A nanobody on a PtsN-like protein, one mutation at a time

The target is a putative PTS IIA-like nitrogen-regulatory protein, PtsN, from the bacterium Leptonema. The sequence used here may be one domain of it.

Target sequence: MNLKDIIPADRIFHYSESPADKYALLEDLMDRTLAGTAFVNKREKILEALLDRERSMSTGIGSGIAIPHCSTQHIEGMLASIAILNEKLPFEAVDDRPVGIVVLLLLSRNDFDRHIKTLAAIARAFNQENLRDAVAATTTADEVVALFEKLG

The site combines a greasy patch with a charged edge. Target helices supply F112, I116, L119, A120 and A123, with K117 and R124 close by. Target loops add M57, S58, T59, G60, I61, I67 and V94, and H69 sits on a strand.

The binder is a nanobody of 124 residues, numbered here straight along the chain rather than by an antibody scheme. Its long CDR3 loop does most of the work, with help from CDR2.

Starting binder sequence: QVQLQESGGGLVQAGGSLRLSCAASEHNSSIKALGWFRQAPGKEREFVAAILLRGGSTYYADSVKGRFTISRDNAKRTQYLQMSSLKPEDTAVYYCAASRFYLFPRYEEFYDYWGQGTQVTVSS

Backbone model:
């Protein structure tokens, strides 16, 4: 599995200033992820599913990483994106540390089992300190894609 | 390197009870969830139960809900699966597992450490 095939350059977003809180970030990142897709017609339903999932239990997995996600009938396939935050955000993460890398996953409810291996691979990749540190130091989407090619 | 070892398997009559134990070789603060999976002959391995180490939330496959209980004892680095009202269809090799993630505790793809398995046979 190569991360560049899952998270292309046009879904890699560097935030010089972070939104007010994690929910504002999730809404903004989701909107950027949906832009140009047919799924924008169901924006409110997808947002509701995403925020409900995050409210049930934080997806901040520690070490500055969060993997917010949702399973919904309003998505076909999988849309993945990444936010790289210059200003880390509180995320209620398991280690109580702020988050600087946010990997968003919007998944079809009907195809979830087909994508579970990809989800696990993403989680494992970002559990690696060298990848996290390298990604955090980037300033452009192309730099991130290059890291995914080299390390992915 | 965490190593997991199951014990407590064996032969039991239908309607009976059995308690499986799973001991970890060492403490590992990166572990976020503990689980049990099983594989019957000729079938794919399936989820049985899981417990999240933060908050203690538990998850069960529909086929075992109300009959099986997962628990843990941190001081002994041991997790348990209490099985009651056993049925012949519960016959399988049971695997304990540990995950470095609390996401998707029902999915074996998120589990990093696995025991060798212990046989449970339920006679009719």
């Amino acid at each position: 599995m190569n991360l560049k095939d899952i998270i292309p350059a046009d879904r890699i977003f560097h935030y010089s200033e972070s939104p007010a809180d994690k929910y504002a970030l999730l809404e903004d990142l989701m909107d950027r992820t949906l832009a140009g897709t047919a799924f924008v017609n169901k924006r409110e339903k997808i947002l509701e599913a995403l925020l409900d999932r995050e409210r049930s239990m934080s997806t901040g997995i520690g070490s500055g990483i969060a993997i917010p996600h949702c399973s919904t009938q309003h998505i076909e396939g999988m849309l993945a994106s990444i936010a790289i935050l210059n200003e880390k955000l509180p995320f209620e993460a398991v280690d109580d540390r702020p988050v600087g890398i946010v990997v968003l996953l919007l998944l079809s409810r009907n195809d979830f089992d087909r994508h579970i291996k990809t989800l696990a691979a993403i989680a494992r990749a970002f559990n690696q300190e060298n990848l996290r540190d390298a990604v955090a130091a980037t300033t452009t989407a192309d730099e991130v894609v290059a890291l995914f090619e080299k390390l992915g | 390197q965490v190593q997991l070892q199951e014990s407590g398997g064996g032969l039991v009559q239908a309607g009976g009870s059995l308690r499986l134990s799973c001991a970890a070789s060492e403490h590992n603060s990166s572990i976020k969830a503990l689980g049990w999976f099983r594989q019957a002959p000729g079938k794919e391995r399936e989820f049985v139960a899981a417990i999240l180490l933060r908050g203690g939330s538990t998850y069960y496959a529909d086929s075992v809900k109300g009959r099986f209980t997962i628990s843990r004892d941190n001081a002994k680095r041991t997790q348990y699966l209490q099985m009651s009202s056993l049925k012949p269809e519960d016959t399988a090799v049971y695997y304990c597992a540990a995950s470095r993630f609390y996401l998707f505790p029902r999915y074996e793809e998120f589990y990093d450490y696995w025991g060798q398995g212990t046989q449970v046979t339920v006679s009719s």

The structures are modelled, and every effect on binding comes from a structure prediction model's view of the interface, not from an experiment. Whether any of these designs really binds is unknown. Each design below changes the baseline, meaning the best design so far.

The first mutation is E109K, in CDR3. For this variant, binding to the target probably deteriorates, so the baseline stays. In the baseline, the binder's E109 lies against the target's I116 and K117, while its backbone hydrogen-bonds to R124. The model can't place the new lysine reliably. A likely reason is charge: lysine puts a positive group near the target's own K117, where glutamate offered a negative one.

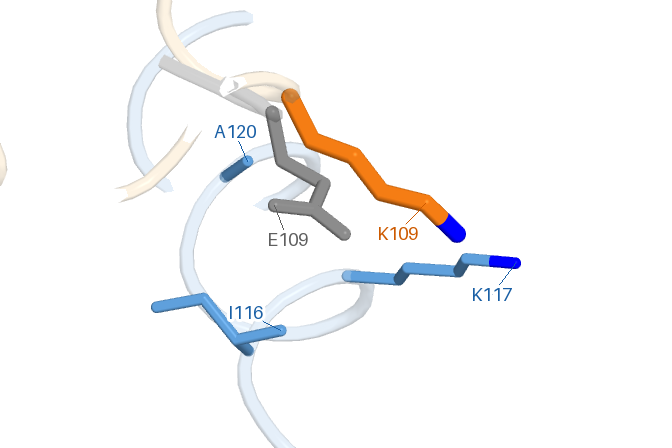
E109K, with the old side chain in gray, the new one in orange and the target's I116, K117 and A120 in blue, laid onto the earlier design's pose. Each close-up shows one of several predicted models, with close polar atoms joined by dashes; the discussion ignores those that don't recur across predictions.

Next is Y107Q, also in CDR3. Binding after Y107Q is predicted to be weaker, and the baseline is kept. The binder's Y107 rests its ring on the target's F112 and I116, two greasy helix residues. Glutamine has no ring and is more polar, and the model finds no dependable position for it. Losing that aromatic surface probably costs contact.

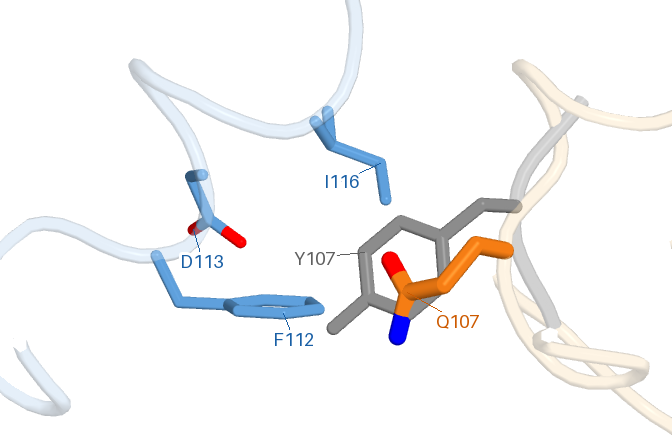
Y107Q beside the target's F112, D113 and I116.

F110W swaps one CDR3 aromatic for a larger one. With F110W on this binder, the model expects the target to be held more loosely, so the baseline doesn't change. The binder's F110 nestles against the target's I116, L119 and A120. The tryptophan's placement is uncertain, so the contacts say little, but its extra bulk may not suit a spot that phenylalanine already fills.

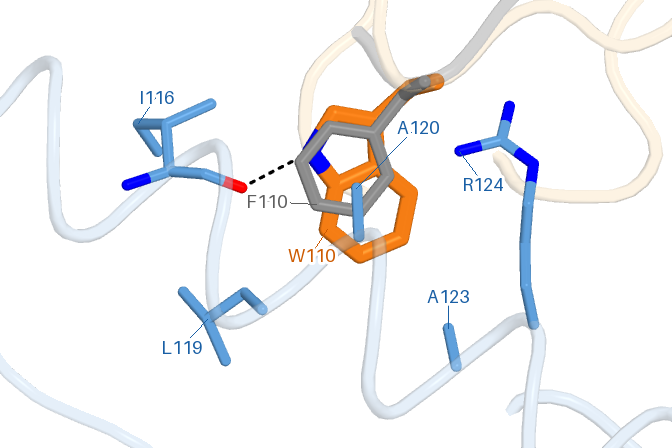
F110W beside the target's I116, L119, A120, A123 and R124.

R54Y moves to CDR2. The R54Y variant's engagement with the target likely intensifies, and the mutation is carried forward. The binder's R54 touches the target's V94 and its side chain hydrogen-bonds to V94's backbone. Tyrosine keeps the contact with V94 but loses the hydrogen bond. The listed contacts therefore don't explain the gain.

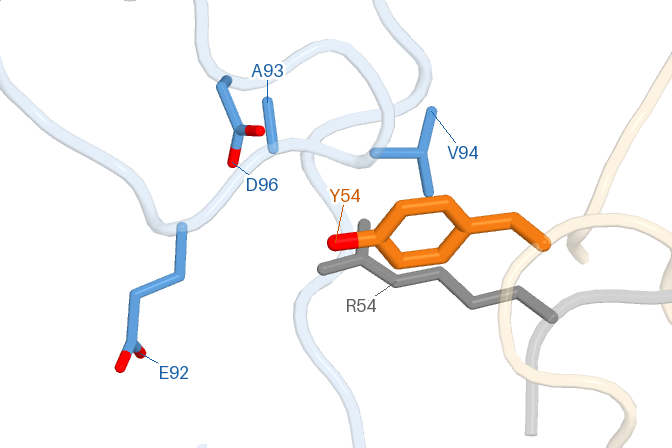
R54Y beside the target's E92, A93, V94 and D96.

R100N, made on that new baseline, sits at the start of the CDR3 contact region. For the R100N variant, binding to the target probably improves, and this mutation is carried forward too. The binder's R100 holds its positive charge close to the target's R124, which is also positive. Asparagine is neutral and makes only slight contact with N127. Relief from that repulsion is the likely benefit.

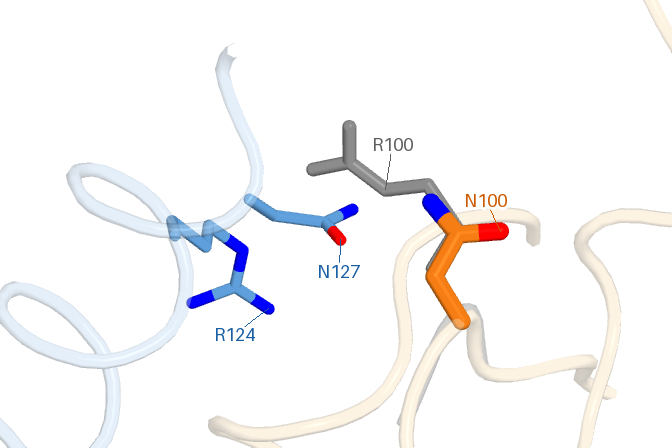
R100N beside the target's R124 and N127.

L52M is a swap of one greasy side chain for another in CDR2. Binding after L52M is predicted to be weaker, so the baseline stands. Both leucine and methionine make only a light contact with the target's M57. The visible difference is next door, where the binder's Y54 no longer rests on V94. That lost contact may contribute, though it is thin evidence.

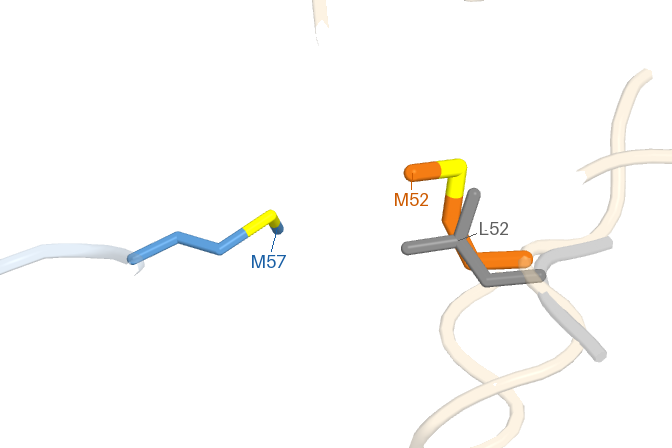
L52M beside the target's M57.

Y102H replaces one aromatic ring with a smaller one, in the middle of CDR3. With Y102H in place, the binder is predicted to grip the target far more tightly, and the mutation joins the baseline. The binder's Y102 leans on the target's M57, I61 and V94, and its side chain hydrogen-bonds to the backbone of S58 and G60. Histidine keeps all of this except the bond to G60. Contacts alone don't account for so large a gain; perhaps the smaller polar ring simply fits better.

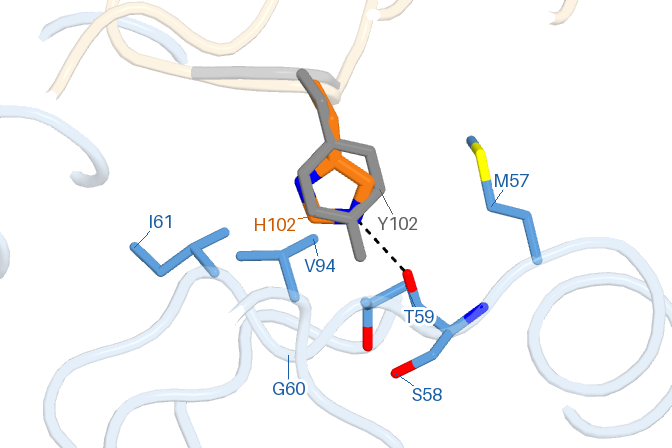
Y102H beside the target's M57, S58, T59, G60, I61 and V94.

Y111D lies near the end of CDR3. The Y111D variant's engagement with the target likely fades, and by a wide margin, so the baseline is unchanged. The binder's Y111 only grazes the target's R124. An aspartate there might be expected to attract that positive charge, yet the model can't settle on a position for it. The contacts leave this large loss unexplained.

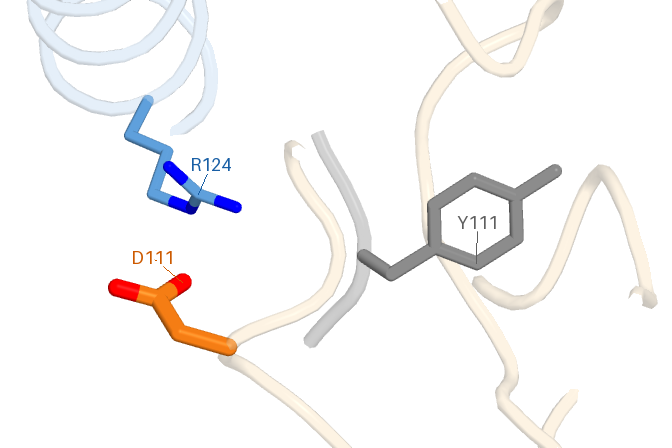
Y111D beside the target's R124, laid onto the earlier design's pose.

Y107I returns to a position already tried, this time with a greasy replacement. For the Y107I variant, binding to the target probably deteriorates, and the baseline stays. Isoleucine still touches the target's F112 but not I116. Nearby, the binder's F104 and F110 also lose I116, and E109 loses K117. Since isoleucine is hydrophobic, greasiness alone seems not to be enough; the broad ring appears to matter.

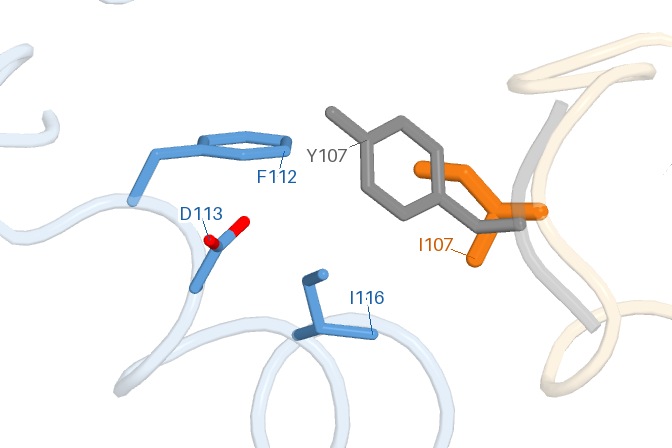
Y107I beside the target's F112, D113 and I116.

H102V tests the histidine now in the baseline. Binding after H102V is predicted to be much weaker, so H102 remains. The binder's H102 contacts the target's M57, I61 and V94 and hydrogen-bonds through its side chain to the backbone of S58. Valine can't make that hydrogen bond and keeps only a faint touch on I61. The binder's L103 gains contact with I67, which doesn't seem to compensate. A small side chain with no polar group is probably a poor stand-in here.

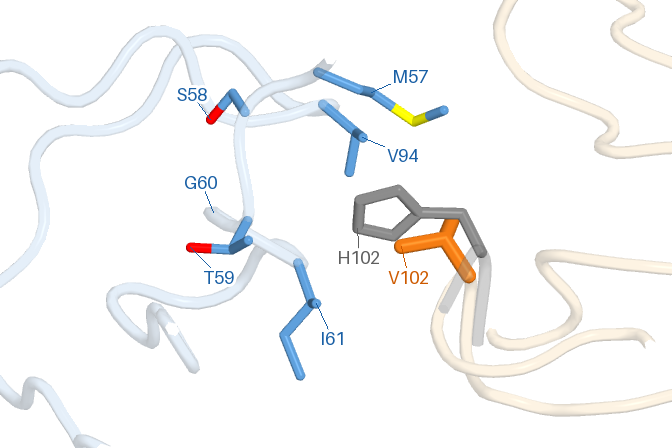
H102V beside the target's M57, S58, T59, G60, I61 and V94.

L103Q changes the neighboring CDR3 residue. With L103Q, the model has the binder holding the target far more loosely, and the baseline is kept. The binder's L103 sits on the target's T59 and I61. Glutamine keeps I61 but loses T59, and the binder's H102 loses I61 as well. Placing a polar side chain against a greasy one such as I61 is a likely part of the cost.

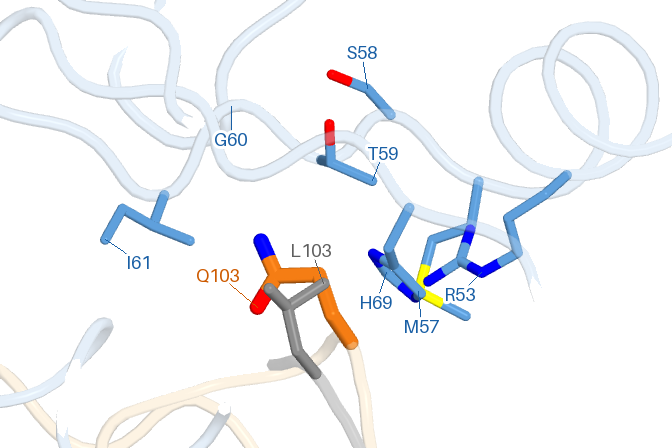
L103Q beside the target's R53, M57, S58, T59, G60, I61 and H69.

F104V trims a large CDR3 side chain to a small one. The F104V variant's engagement with the target likely fades badly, so the baseline holds. The binder's F104 reaches the target's H69, F112, I116 and L119 all at once. Valine keeps only I116, and a new contact between the binder's L103 and I67 doesn't seem to make up the difference. Valine is probably too small to cover this patch.

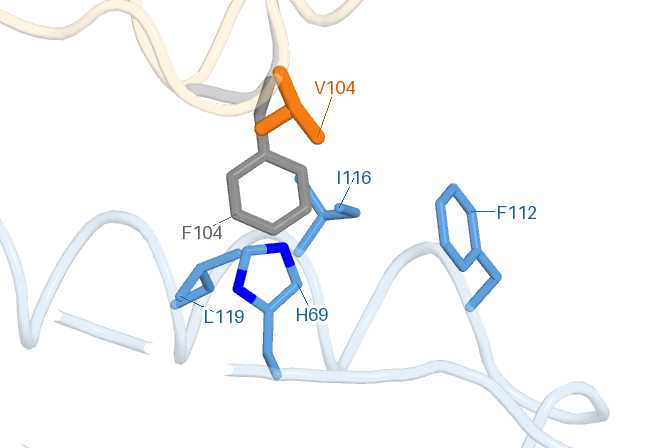
F104V beside the target's H69, F112, I116 and L119.

Y107N brings another polar residue to position 107. For Y107N, binding to the target probably deteriorates, leaving the baseline as it was. Asparagine stays against the target's I116 but gives up F112. As with glutamine and isoleucine at this position, the aromatic ring is gone, and that shared loss is the simplest explanation.

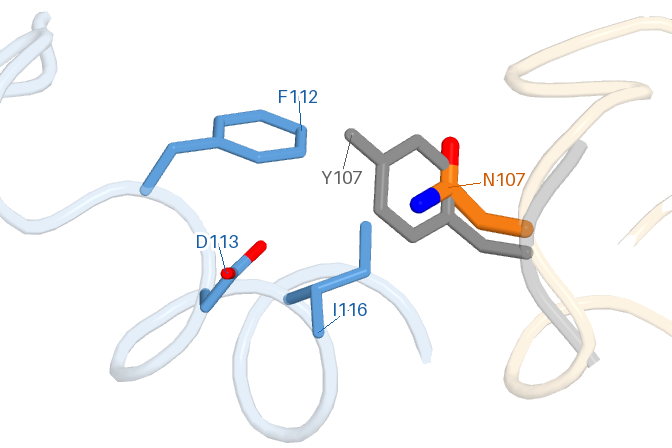
Y107N beside the target's F112, D113 and I116.

Y54R puts the original CDR2 arginine back into the improved design. Binding after Y54R is predicted to be about the same, so the baseline keeps its tyrosine. The binder's arginine touches the target's V94, hydrogen-bonds to its backbone and forms a salt bridge with D96. Those additions look attractive but bring no predicted gain. Position 54 may matter less in this background than it did earlier.

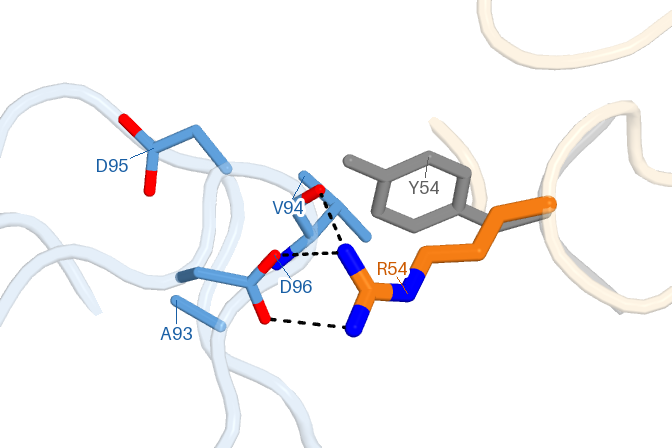
Y54R beside the target's A93, V94, D95 and D96.

F101W enlarges an aromatic residue early in the CDR3 contact region. With F101W, the binder is predicted to hold the target far more loosely, and the baseline remains. Tryptophan touches the same target residues as F101 did: I61, A123, R124 and N127. The binder's Y107 even gains a hydrogen bond to D113. The contacts don't explain the loss, though the larger ring may strain a close fit.

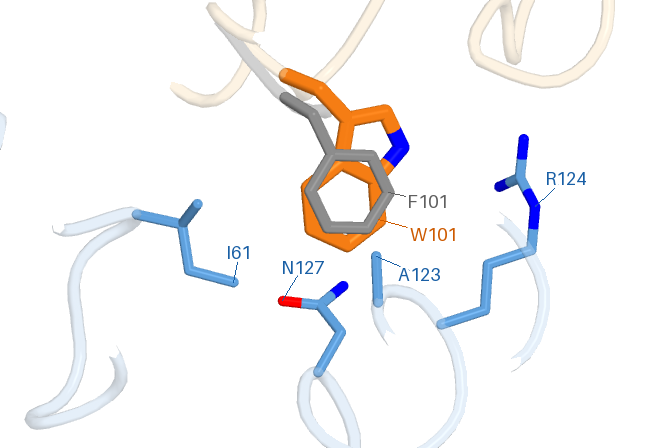
F101W beside the target's I61, A123, R124 and N127.

F101I shrinks the same residue instead. The F101I variant's engagement with the target likely fades, and F101 stays in the baseline. Isoleucine keeps the target's A123 and R124 but loses I61 and N127, and the binder's F104 loses I116. The smaller, ringless side chain probably covers too little of the surface.

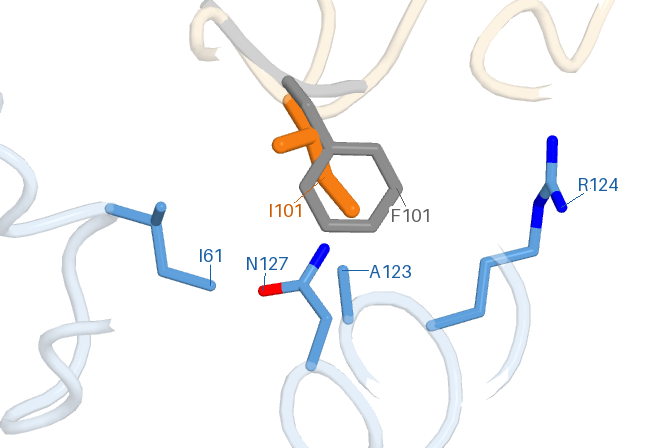
F101I beside the target's I61, A123, R124 and N127.

Y111I gives position 111 a greasy side chain. For the Y111I variant, binding to the target probably deteriorates, so the baseline stays. Both the old and new side chains only graze the target's R124, so the contacts don't separate them. Tyrosine's polar ring may help in a way they don't show.

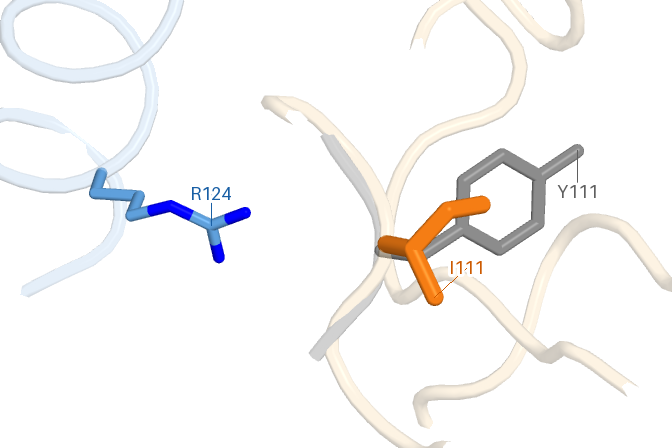
Y111I beside the target's R124.

The overall best is therefore the baseline carrying R54Y, R100N and Y102H, which is predicted to bind far better than the starting design.

Final binder sequence: QVQLQESGGGLVQAGGSLRLSCAASEHNSSIKALGWFRQAPGKEREFVAAILLYGGSTYYADSVKGRFTISRDNAKRTQYLQMSSLKPEDTAVYYCAASNFHLFPRYEEFYDYWGQGTQVTVSS

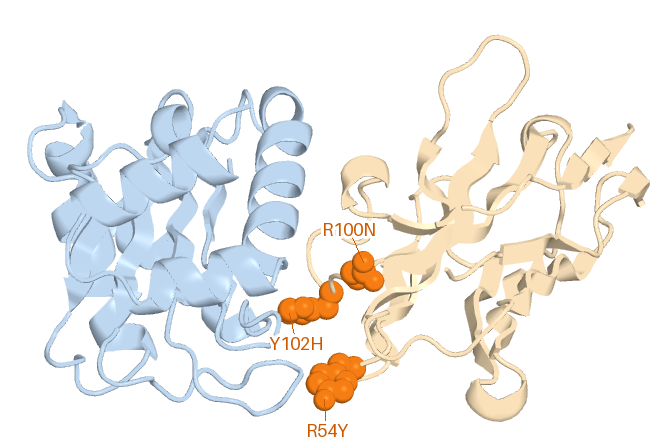
The whole final complex, with the target in pale blue, the binder in pale orange and the side chains that differ from the start as orange spheres.

What does this target want from a binder? The predictions favor a CDR3 loop that lays aromatic side chains over the greasy helix surface. Phenylalanine does best of those tried at 101, 104 and 110: tryptophan is worse at 101 and 110, and smaller side chains are worse at 101 and 104. Position 107 favors tyrosine over glutamine, asparagine and isoleucine.

Beside that patch, position 103 favors leucine over polar glutamine. Position 102 favors histidine, which pairs a ring with a hydrogen bond to the backbone of the target's S58; tyrosine is weaker there and valine much weaker.

Charge matters at the edge. Near the target's K117 and R124, the predictions favor glutamate over lysine at 109 and neutral asparagine over arginine at 100. The binder's D112 forms a salt bridge with R124, a sensible contact to keep, though no mutation tests it. A negative charge isn't welcome everywhere, since aspartate at 111 does badly and tyrosine is preferred.

CDR2 gives softer lessons. Leucine is favored over methionine at 52, while 54 accepts tyrosine or arginine about equally in the improved design. The main things to avoid are added positive charge near K117 and R124, polar or undersized side chains on the greasy patch, and the assumption that a bigger ring or an extra contact must help.